The target is an HTH hxlR-type domain-containing protein from Streptomyces, a member of the helix-turn-helix group of proteins. The site is a mostly helical surface where leucine, valine, alanine and tryptophan side chains lie alongside polar and charged ones.

Target sequence: MPDVMTPATPNAQSINQALDRLAPRWTTWALQTIQQNKQMRAADMAKAMPWTTIETVRHVLSRMYQDCLVDRQGHGIYEISPLGRSAENVHRTLAAWHRAHFSNGEPMAEAQRVEDALGCLRLKGTTDVVQALSRHGTRRGTDEHERHGRALCLSRRP

The starting design was a helical minibinder of 66 residues: LSDEEIREMIENFREVKRAAKKSDPEANIALPIILALLKFVLTLYFDQMSPEDQEEVKRMIEEDDQ

The two are predicted to dock like this:
Amino acid sequence: MPDVMTPATPNAQSINQALDRLAPRWTTWALQTIQQNKQMRAADMAKAMPWTTIETVRHVLSRMYQDCLVDRQGHGIYEISPLGRSAENVHRTLAAWHRAHFSNGEPMAEAQRVEDALGCLRLKGTTDVVQALSRHGTRRGTDEHERHGRALCLSRRP
Amino acid sequence: LSDEEIREMIENFREVKRAAKKSDPEANIALPIILALLKFVLTLYFDQMSPEDQEEVKRMIEEDDQ
């Protein structure tokens, strides 16, 4: 039943709500870092993400708190929330998808793989996301749609 | 979200789960991503659900995590 999962097709607004919270820059890196360390202050996270500044980290954590991805424990300490923990499953599925379609054999940090995948999904819009993901699963016997989706994502990256 | 919108979200998740069980996992890698995103949104609105809906959602999520 590839053509009509309209009653079973996910609500486009639900997909957008998830992407709006998970796709912002550095959110994947921060979530995975907190998940490994359980509790962190902004300074701790800035040390764990040395390619960023503490100012950037403070903004990322503030946004994640507003988006309910982390809880604040007092004294500037953050920990992952139940919602933030549920993102692990999203990260795992997207990393697997990205490895299957964009691997070139070179090592890549898993958080970067997920962030790239989220960026691709956000740029395509929700309707295109469902179609692109469904077409790949439906079109195993043909490669034309897979080539188009992959090329479009890569060409919009720069 | 309204109670009606939350109930529609739960039903949508159930239907996508059912479709994923009928699909060959190797042939349809999009459904795991869609399920993961829907599960995230259900978690986002979990506290607004009735106790009956909360129990159903917990059951469905635990089932899917296996």

Every structure and outcome described here was computed, and none was measured in an experiment. Each variant was made by mutating the best binder design so far and was then compared with it.

At the start, the binder's second helix lay along the site, running from I29 near the target's W97 to Y45 near the target's Q17. Its first helix touched the target's A8 and P10.

## Variant 1: F40→L

The mutation F40→L, in the second helix, was predicted to weaken binding. The phenylalanine had sat in a pocket formed by the target's A18, R21, L22, L69, L83, S86 and A87. Leucine kept part of that lining and reached the target's V90, but lost R21, L69 and S86, and the binder shifted. Leucine is hydrophobic too, so the likely cost was that a smaller side chain filled the pocket less completely.

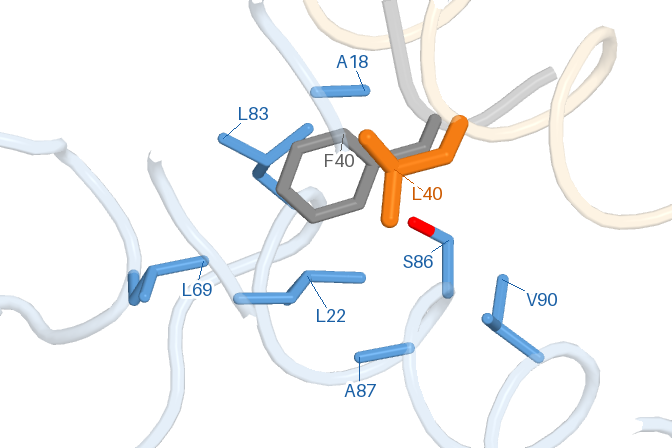
F40→L among the target's A18, L22, L69 and L83, with the old side chain in gray, the new one in orange and target residues in blue. In every panel, a dashed line is a polar contact in that particular model; the text goes by what most predictions agree on, which may be fewer bonds.

## Variant 2: A27→Y

With A27→Y, in the loop before the second helix, computed binding stayed about level. Alanine had only grazed the target's G137, T138 and R140, and the much larger tyrosine merely brushed the first two. The ring apparently found nothing to settle against, and the starting design was kept.

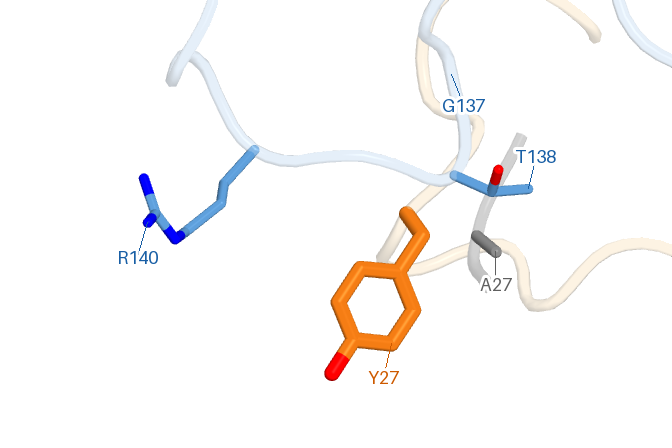
A27→Y beside the target's G137, T138 and R140.

## Variant 3: E15→V, V16→P, F40→D and V41→I

Combining E15→V and V16→P in the first helix with F40→D and V41→I in the second sent computed binding sharply down. The binder's V16 had rested on the target's A8, and its V41 on the target's S14 and A18, but the variant could not be placed reliably. A charge in the hydrophobic pocket and a proline within a helix were both plausible causes, which this variant could not separate.

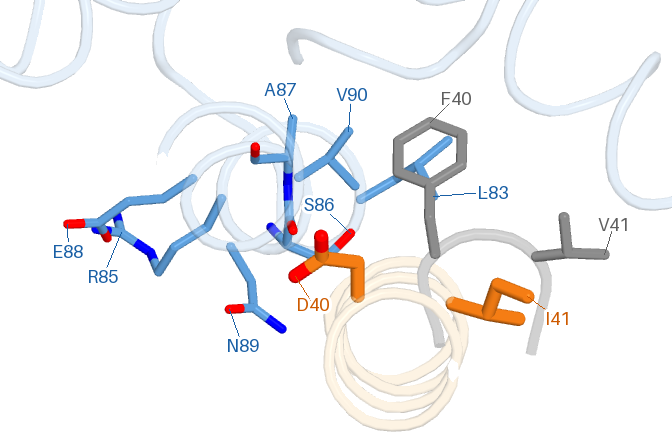
F40→D and V41→I, with the variant overlaid on the earlier design's pose, near the target's L83, S86, A87 and V90.

## Variant 4: N12→Q and F40→W

The pair N12→Q and F40→W ranked lower than the starting design, although both residues made new contacts. In the first helix, glutamine added hydrogen bonds to the target's S14 and the backbone of P10. Tryptophan kept the phenylalanine's partners and hydrogen-bonded to the target's S86 and the backbone of L83.

However, the binder moved, pulling its A36 off the target's N89 and its L37 off the target's V90. The larger ring may have displaced the helix, though its effect was not isolated.

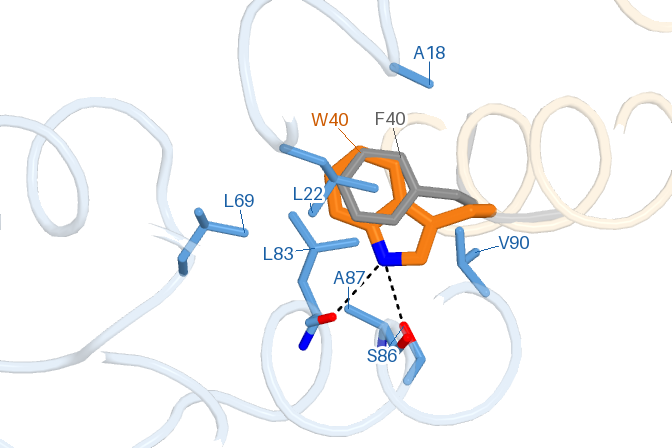
F40→W among the target's A18, L22, L83, S86 and V90.

## Variant 5: I29→V, I33→L, I34→N and Y45→M

A variant carrying I29→V, I33→L, I34→N and Y45→M, all in the second helix, was predicted to bind far worse. The binder's I29 and I33 had covered the patch around the target's W97, its I34 had met the target's P10, and its Y45 had hydrogen-bonded to the target's Q17. The binder shifted, and none of the replacements held a stable contact. Reshaping the hydrophobic side chains at one end while removing a hydrogen bond at the other may have unseated the helix.

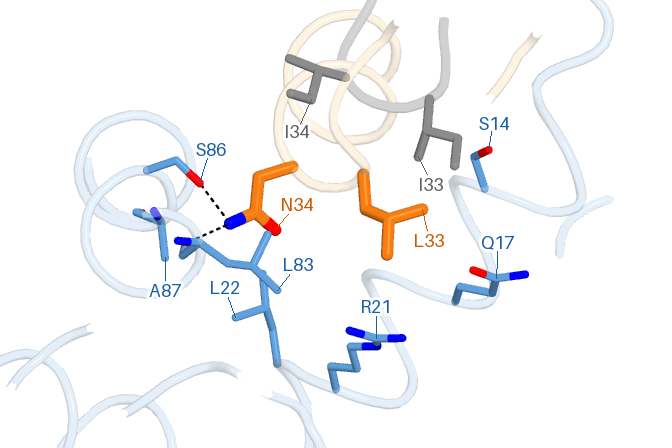
I33→L and I34→N, with the old binder overlaid on the new pose, near the target's Q17, R21, L22 and L83.

## Variant 6: E15→T and K39→Q

Together, E15→T and K39→Q left the ranking essentially unchanged and were not kept. In the first helix, threonine gave up the glutamate's faint contact with the target's P7 and A8. In the second, glutamine skimmed the target's N89 just as lysine had. The binder's N12 gained a hydrogen bond to the target's N11, with no evident net benefit. Both mutated positions seemed peripheral in this design.

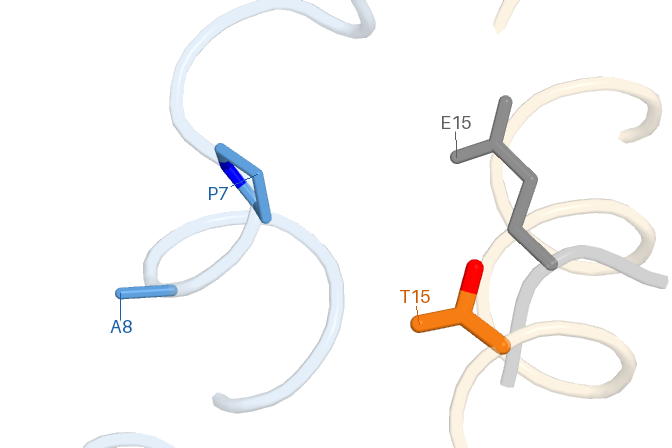
E15→T next to the target's P7 and A8.

## Variant 7: F40→D

On its own, F40→D was predicted to weaken binding severely. With aspartate replacing the ring in the pocket, the binder had no dependable position on the target. Burying a short, charged side chain among the target's L22, L69 and L83 would mean stripping away its water while leaving space unfilled. This mutation alone could have accounted for variant 3, though that did not show the others there to be harmless.

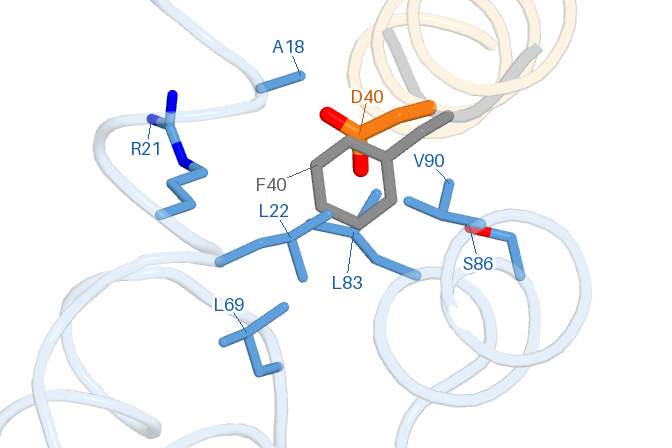
F40→D, with the variant overlaid on the earlier design's pose, among the target's R21, L22, L69 and L83.

## Variant 8: E26→K and I29→L

The loop mutation E26→K and the nearby I29→L were together predicted to strengthen binding, making this the best design so far. Glutamate had lightly touched the target's R140, whereas lysine had no lasting partner. Leucine stayed against the target's W97 but lost the isoleucine's contact with the target's H101, and the binder shifted. These contacts did not explain the gain, and both mutations were carried forward.

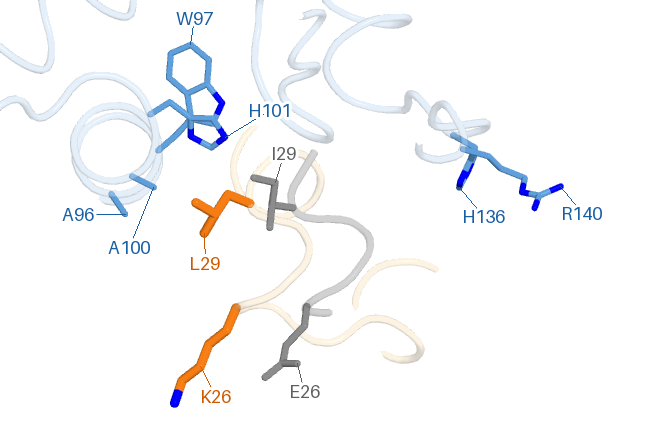
I29→L and E26→K near the target's W97, H101 and R140.

## Variant 9: E8→Q, N12→Q, I34→Q and L44→Y

Adding E8→Q, N12→Q, I34→Q and L44→Y made little difference to computed binding, so variant 8 stayed in place. In the first helix, position 8 let go of the target's P10, while Q12 picked it up and hydrogen-bonded to the backbone of the target's N11. In the second, position 34 moved from the target's L133 to V129. The new tyrosine still lay against the target's R21 and L83, adding a hydrogen bond to that arginine. Gains and losses may have cancelled, or each may have been small.

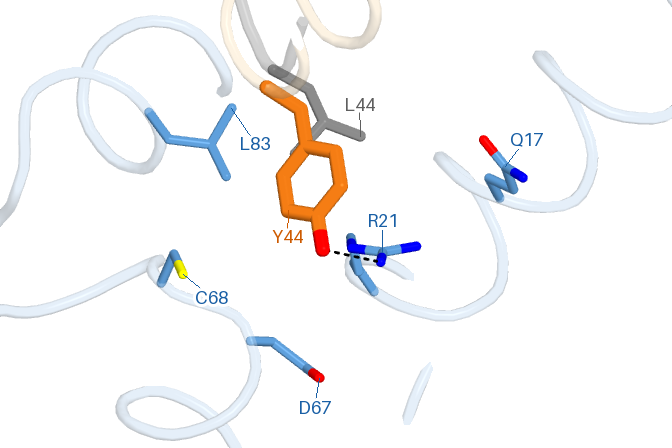
L44→Y beside the target's Q17, R21 and L83.

## Variant 10: L1→R, E5→I, V16→A and L37→Y

The combination of L1→R, E5→I, V16→A and L37→Y was far inferior by the score, and no reliable binding arrangement emerged. The first three positions had made little or no contact, whereas the binder's L37 had nestled against the target's I15 and V90. That made tyrosine the main suspect, since it brought bulk and a polar hydroxyl to a hydrophobic spot. The other mutations could also have disturbed the binder's fold.

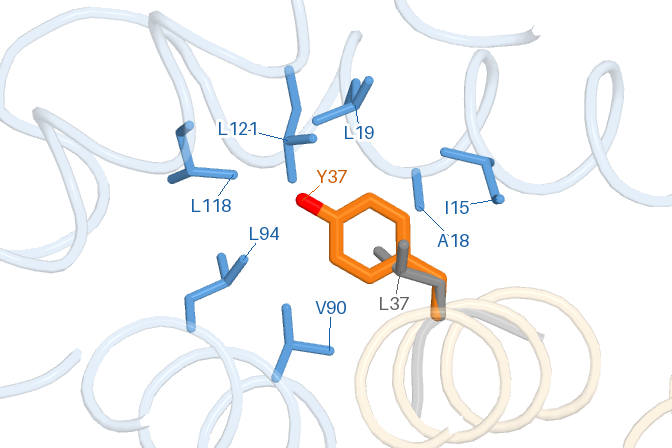
L37→Y among the target's I15, A18, L19 and V90.

## Variant 11: I33→S and L38→M

Computed binding went down with I33→S and L38→M, both in the second helix. Isoleucine had spanned the target's T93, L94 and W97. Serine kept L94 and hydrogen-bonded to the backbone of T93, but neither it nor the binder's L29 still reached the target's W97. Position 38 stayed at the fringe, near the target's N11. The new hydrogen bond probably could not repay the lost hydrophobic cover over the tryptophan.

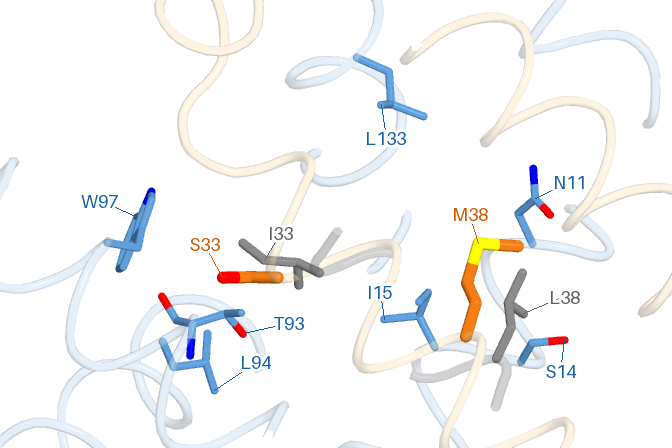
I33→S and L38→M with the target's N11, I15, T93, L94 and W97.

## Variant 12: E8→Q, K26→P, P32→E and L37→F

A variant with E8→Q, K26→P, P32→E and L37→F ranked about level with the best design so far and was not adopted. Phenylalanine kept the leucine's contacts with the target's I15 and V90 and extended to A18, L19 and L121. Meanwhile, the binder's positions 8 and 32 loosened their hold on the target's P10 and T93, respectively, and loop position 26 remained unengaged. Position 37 thus seemed to have room for a nonpolar ring, hinting that size alone was not the trouble in variant 10.

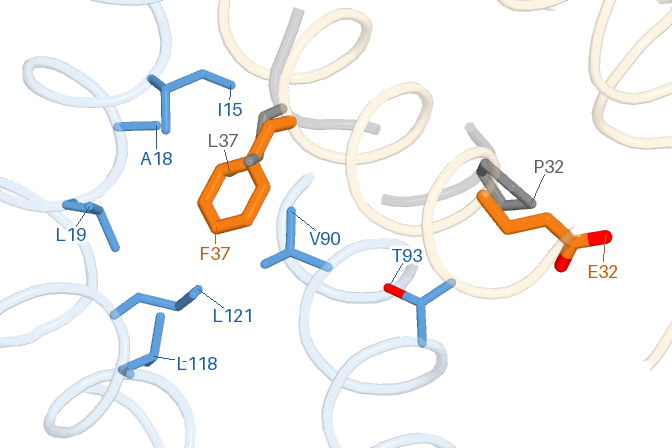
L37→F and P32→E with the target's I15, L19, V90, T93 and L121.

## Variant 13: D64→Y

With the single mutation D64→Y, in the third helix, the design was predicted to bind better. Aspartate had made no sustained contact, but tyrosine lay against the target's N89, and the binder adjusted its position. A long aromatic side chain can offer a flat face to an amide, so it probably widened the interface. This became the best design so far.

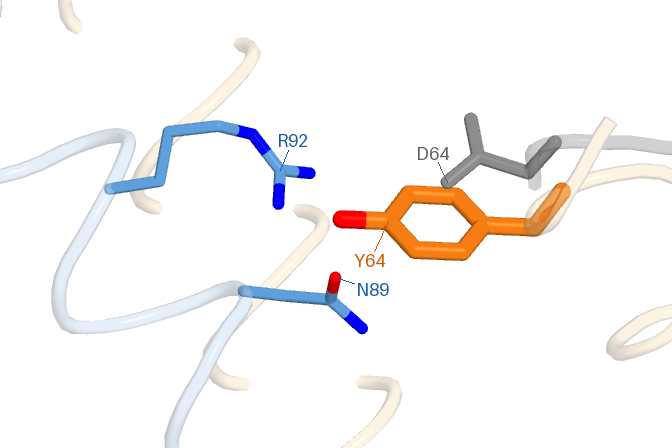
D64→Y beside the target's N89 and R92.

## Variant 14: A30→P

Introducing A30→P early in the second helix lowered computed binding steeply. Alanine had fitted against the target's L133. Proline met the target's W97 instead, and as the binder moved, its L29 lost that tryptophan and its P32 lost the target's T93. Proline restricts the backbone and lacks an amide hydrogen, so it may have distorted the turn that positioned these neighbors.

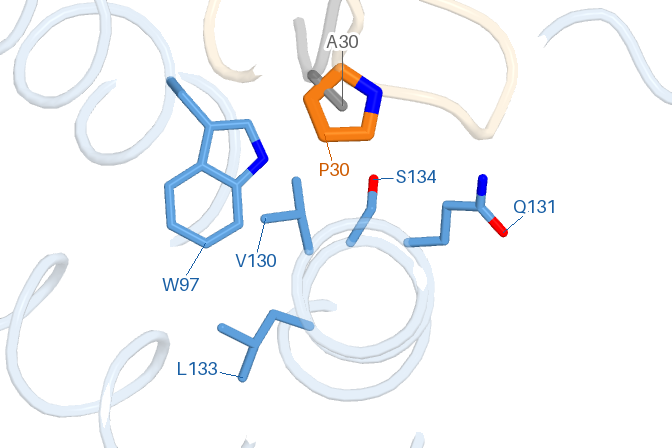
A30→P near the target's W97, V130 and L133.

## Variant 15: M9→I, N12→Q, A20→I and I34→Q

The set M9→I, N12→Q, A20→I and I34→Q ranked higher and became the best design so far. In the first helix, Q12 turned a glancing contact with the target's N11 into close packing and a hydrogen bond. The binder's I9 only brushed the target's N11 and S14, and its I20 had no regular partner. In the second helix, Q34 eased away from the target's V130, and F40 lost the target's R21.

The hydrogen bond may have helped, but N12→Q had also appeared without a net gain in variants 4 and 9, the latter with I34→Q. The new isoleucines or the changed background may therefore have mattered too.

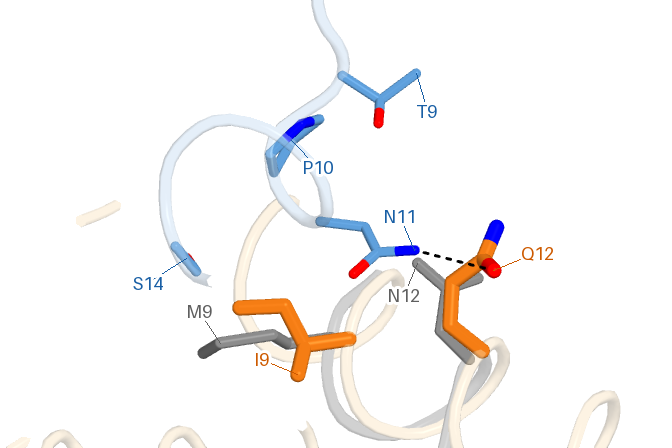
N12→Q and M9→I next to the target's P10, N11 and S14.

## Variant 16: E5→V, E8→N, F40→H and T43→Y

Making E5→V, E8→N, F40→H and T43→Y at once was predicted to weaken binding greatly. Both first-helix glutamates had leaned on the target's P10, and the binder's T43 on the target's L83 and S86. Afterward, the binder's placement was too uncertain to read contacts from. Histidine is smaller and more polar than phenylalanine and probably suited the pocket poorly, while tyrosine may have crowded its rim.

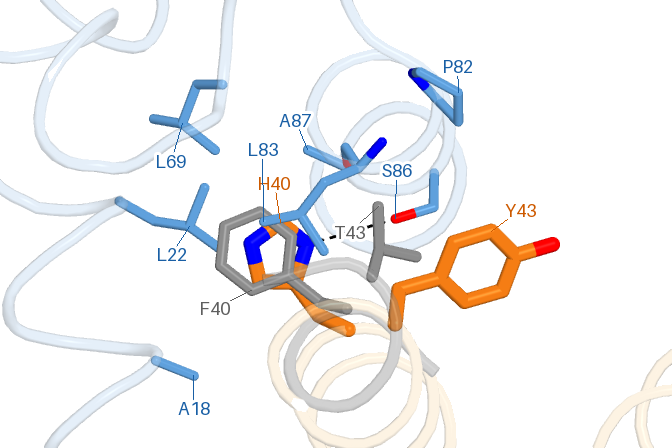
F40→H and T43→Y among the target's L22, L69, P82, L83 and S86.

## The final design

Variant 15 was the best overall and ranked far above the start, with a confidently predicted interface. It carried M9→I, N12→Q, A20→I, E26→K, I29→L, I34→Q and D64→Y.

Final sequence: LSDEEIREIIEQFREVKRAIKKSDPKANLALPIQLALLKFVLTLYFDQMSPEDQEEVKRMIEEYDQ

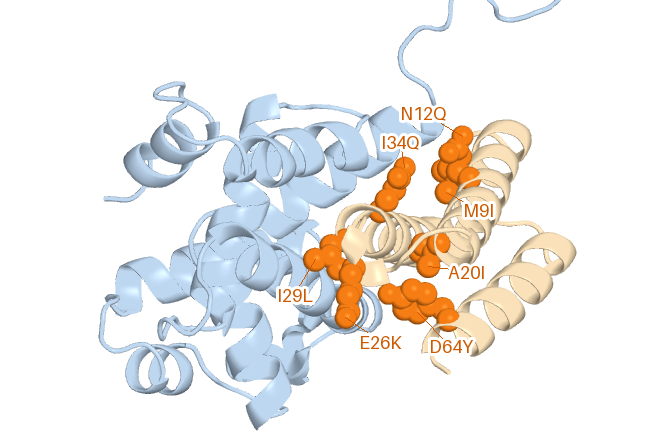
The whole final complex, with the target in pale blue, the binder in pale orange and side chains that differ from the start as orange spheres.

## What this target wants from a binder

The predictions favored a helix with a closely fitted hydrophobic face. Phenylalanine was preferred at binder position 40, in the pocket around the target's L22, L69 and L83. Position 37 suited a nonpolar side chain near the target's V90, with leucine retained and phenylalanine apparently tolerated. Branched hydrophobic residues at binder positions 29 and 33 covered the target's W97, and a small alanine at 30 fitted against the target's L133.

Around that core, the predictions favored tyrosine at binder position 64, the only gain traced to a single mutation. Polar side chains lined the edges, where the binder's Q12, K39 and Y45 hydrogen-bonded to the target's N11, N89 and Q17, respectively.

The clearest things to avoid were aspartate or leucine at binder position 40 and proline at 30. Combined mutations also cast doubt on tryptophan or histidine at 40, tyrosine at 37 and serine at 33. Overall, the predictions favored extending the edges while preserving the hydrophobic core, and did not reward new hydrogen bonds that came with lost packing in that core.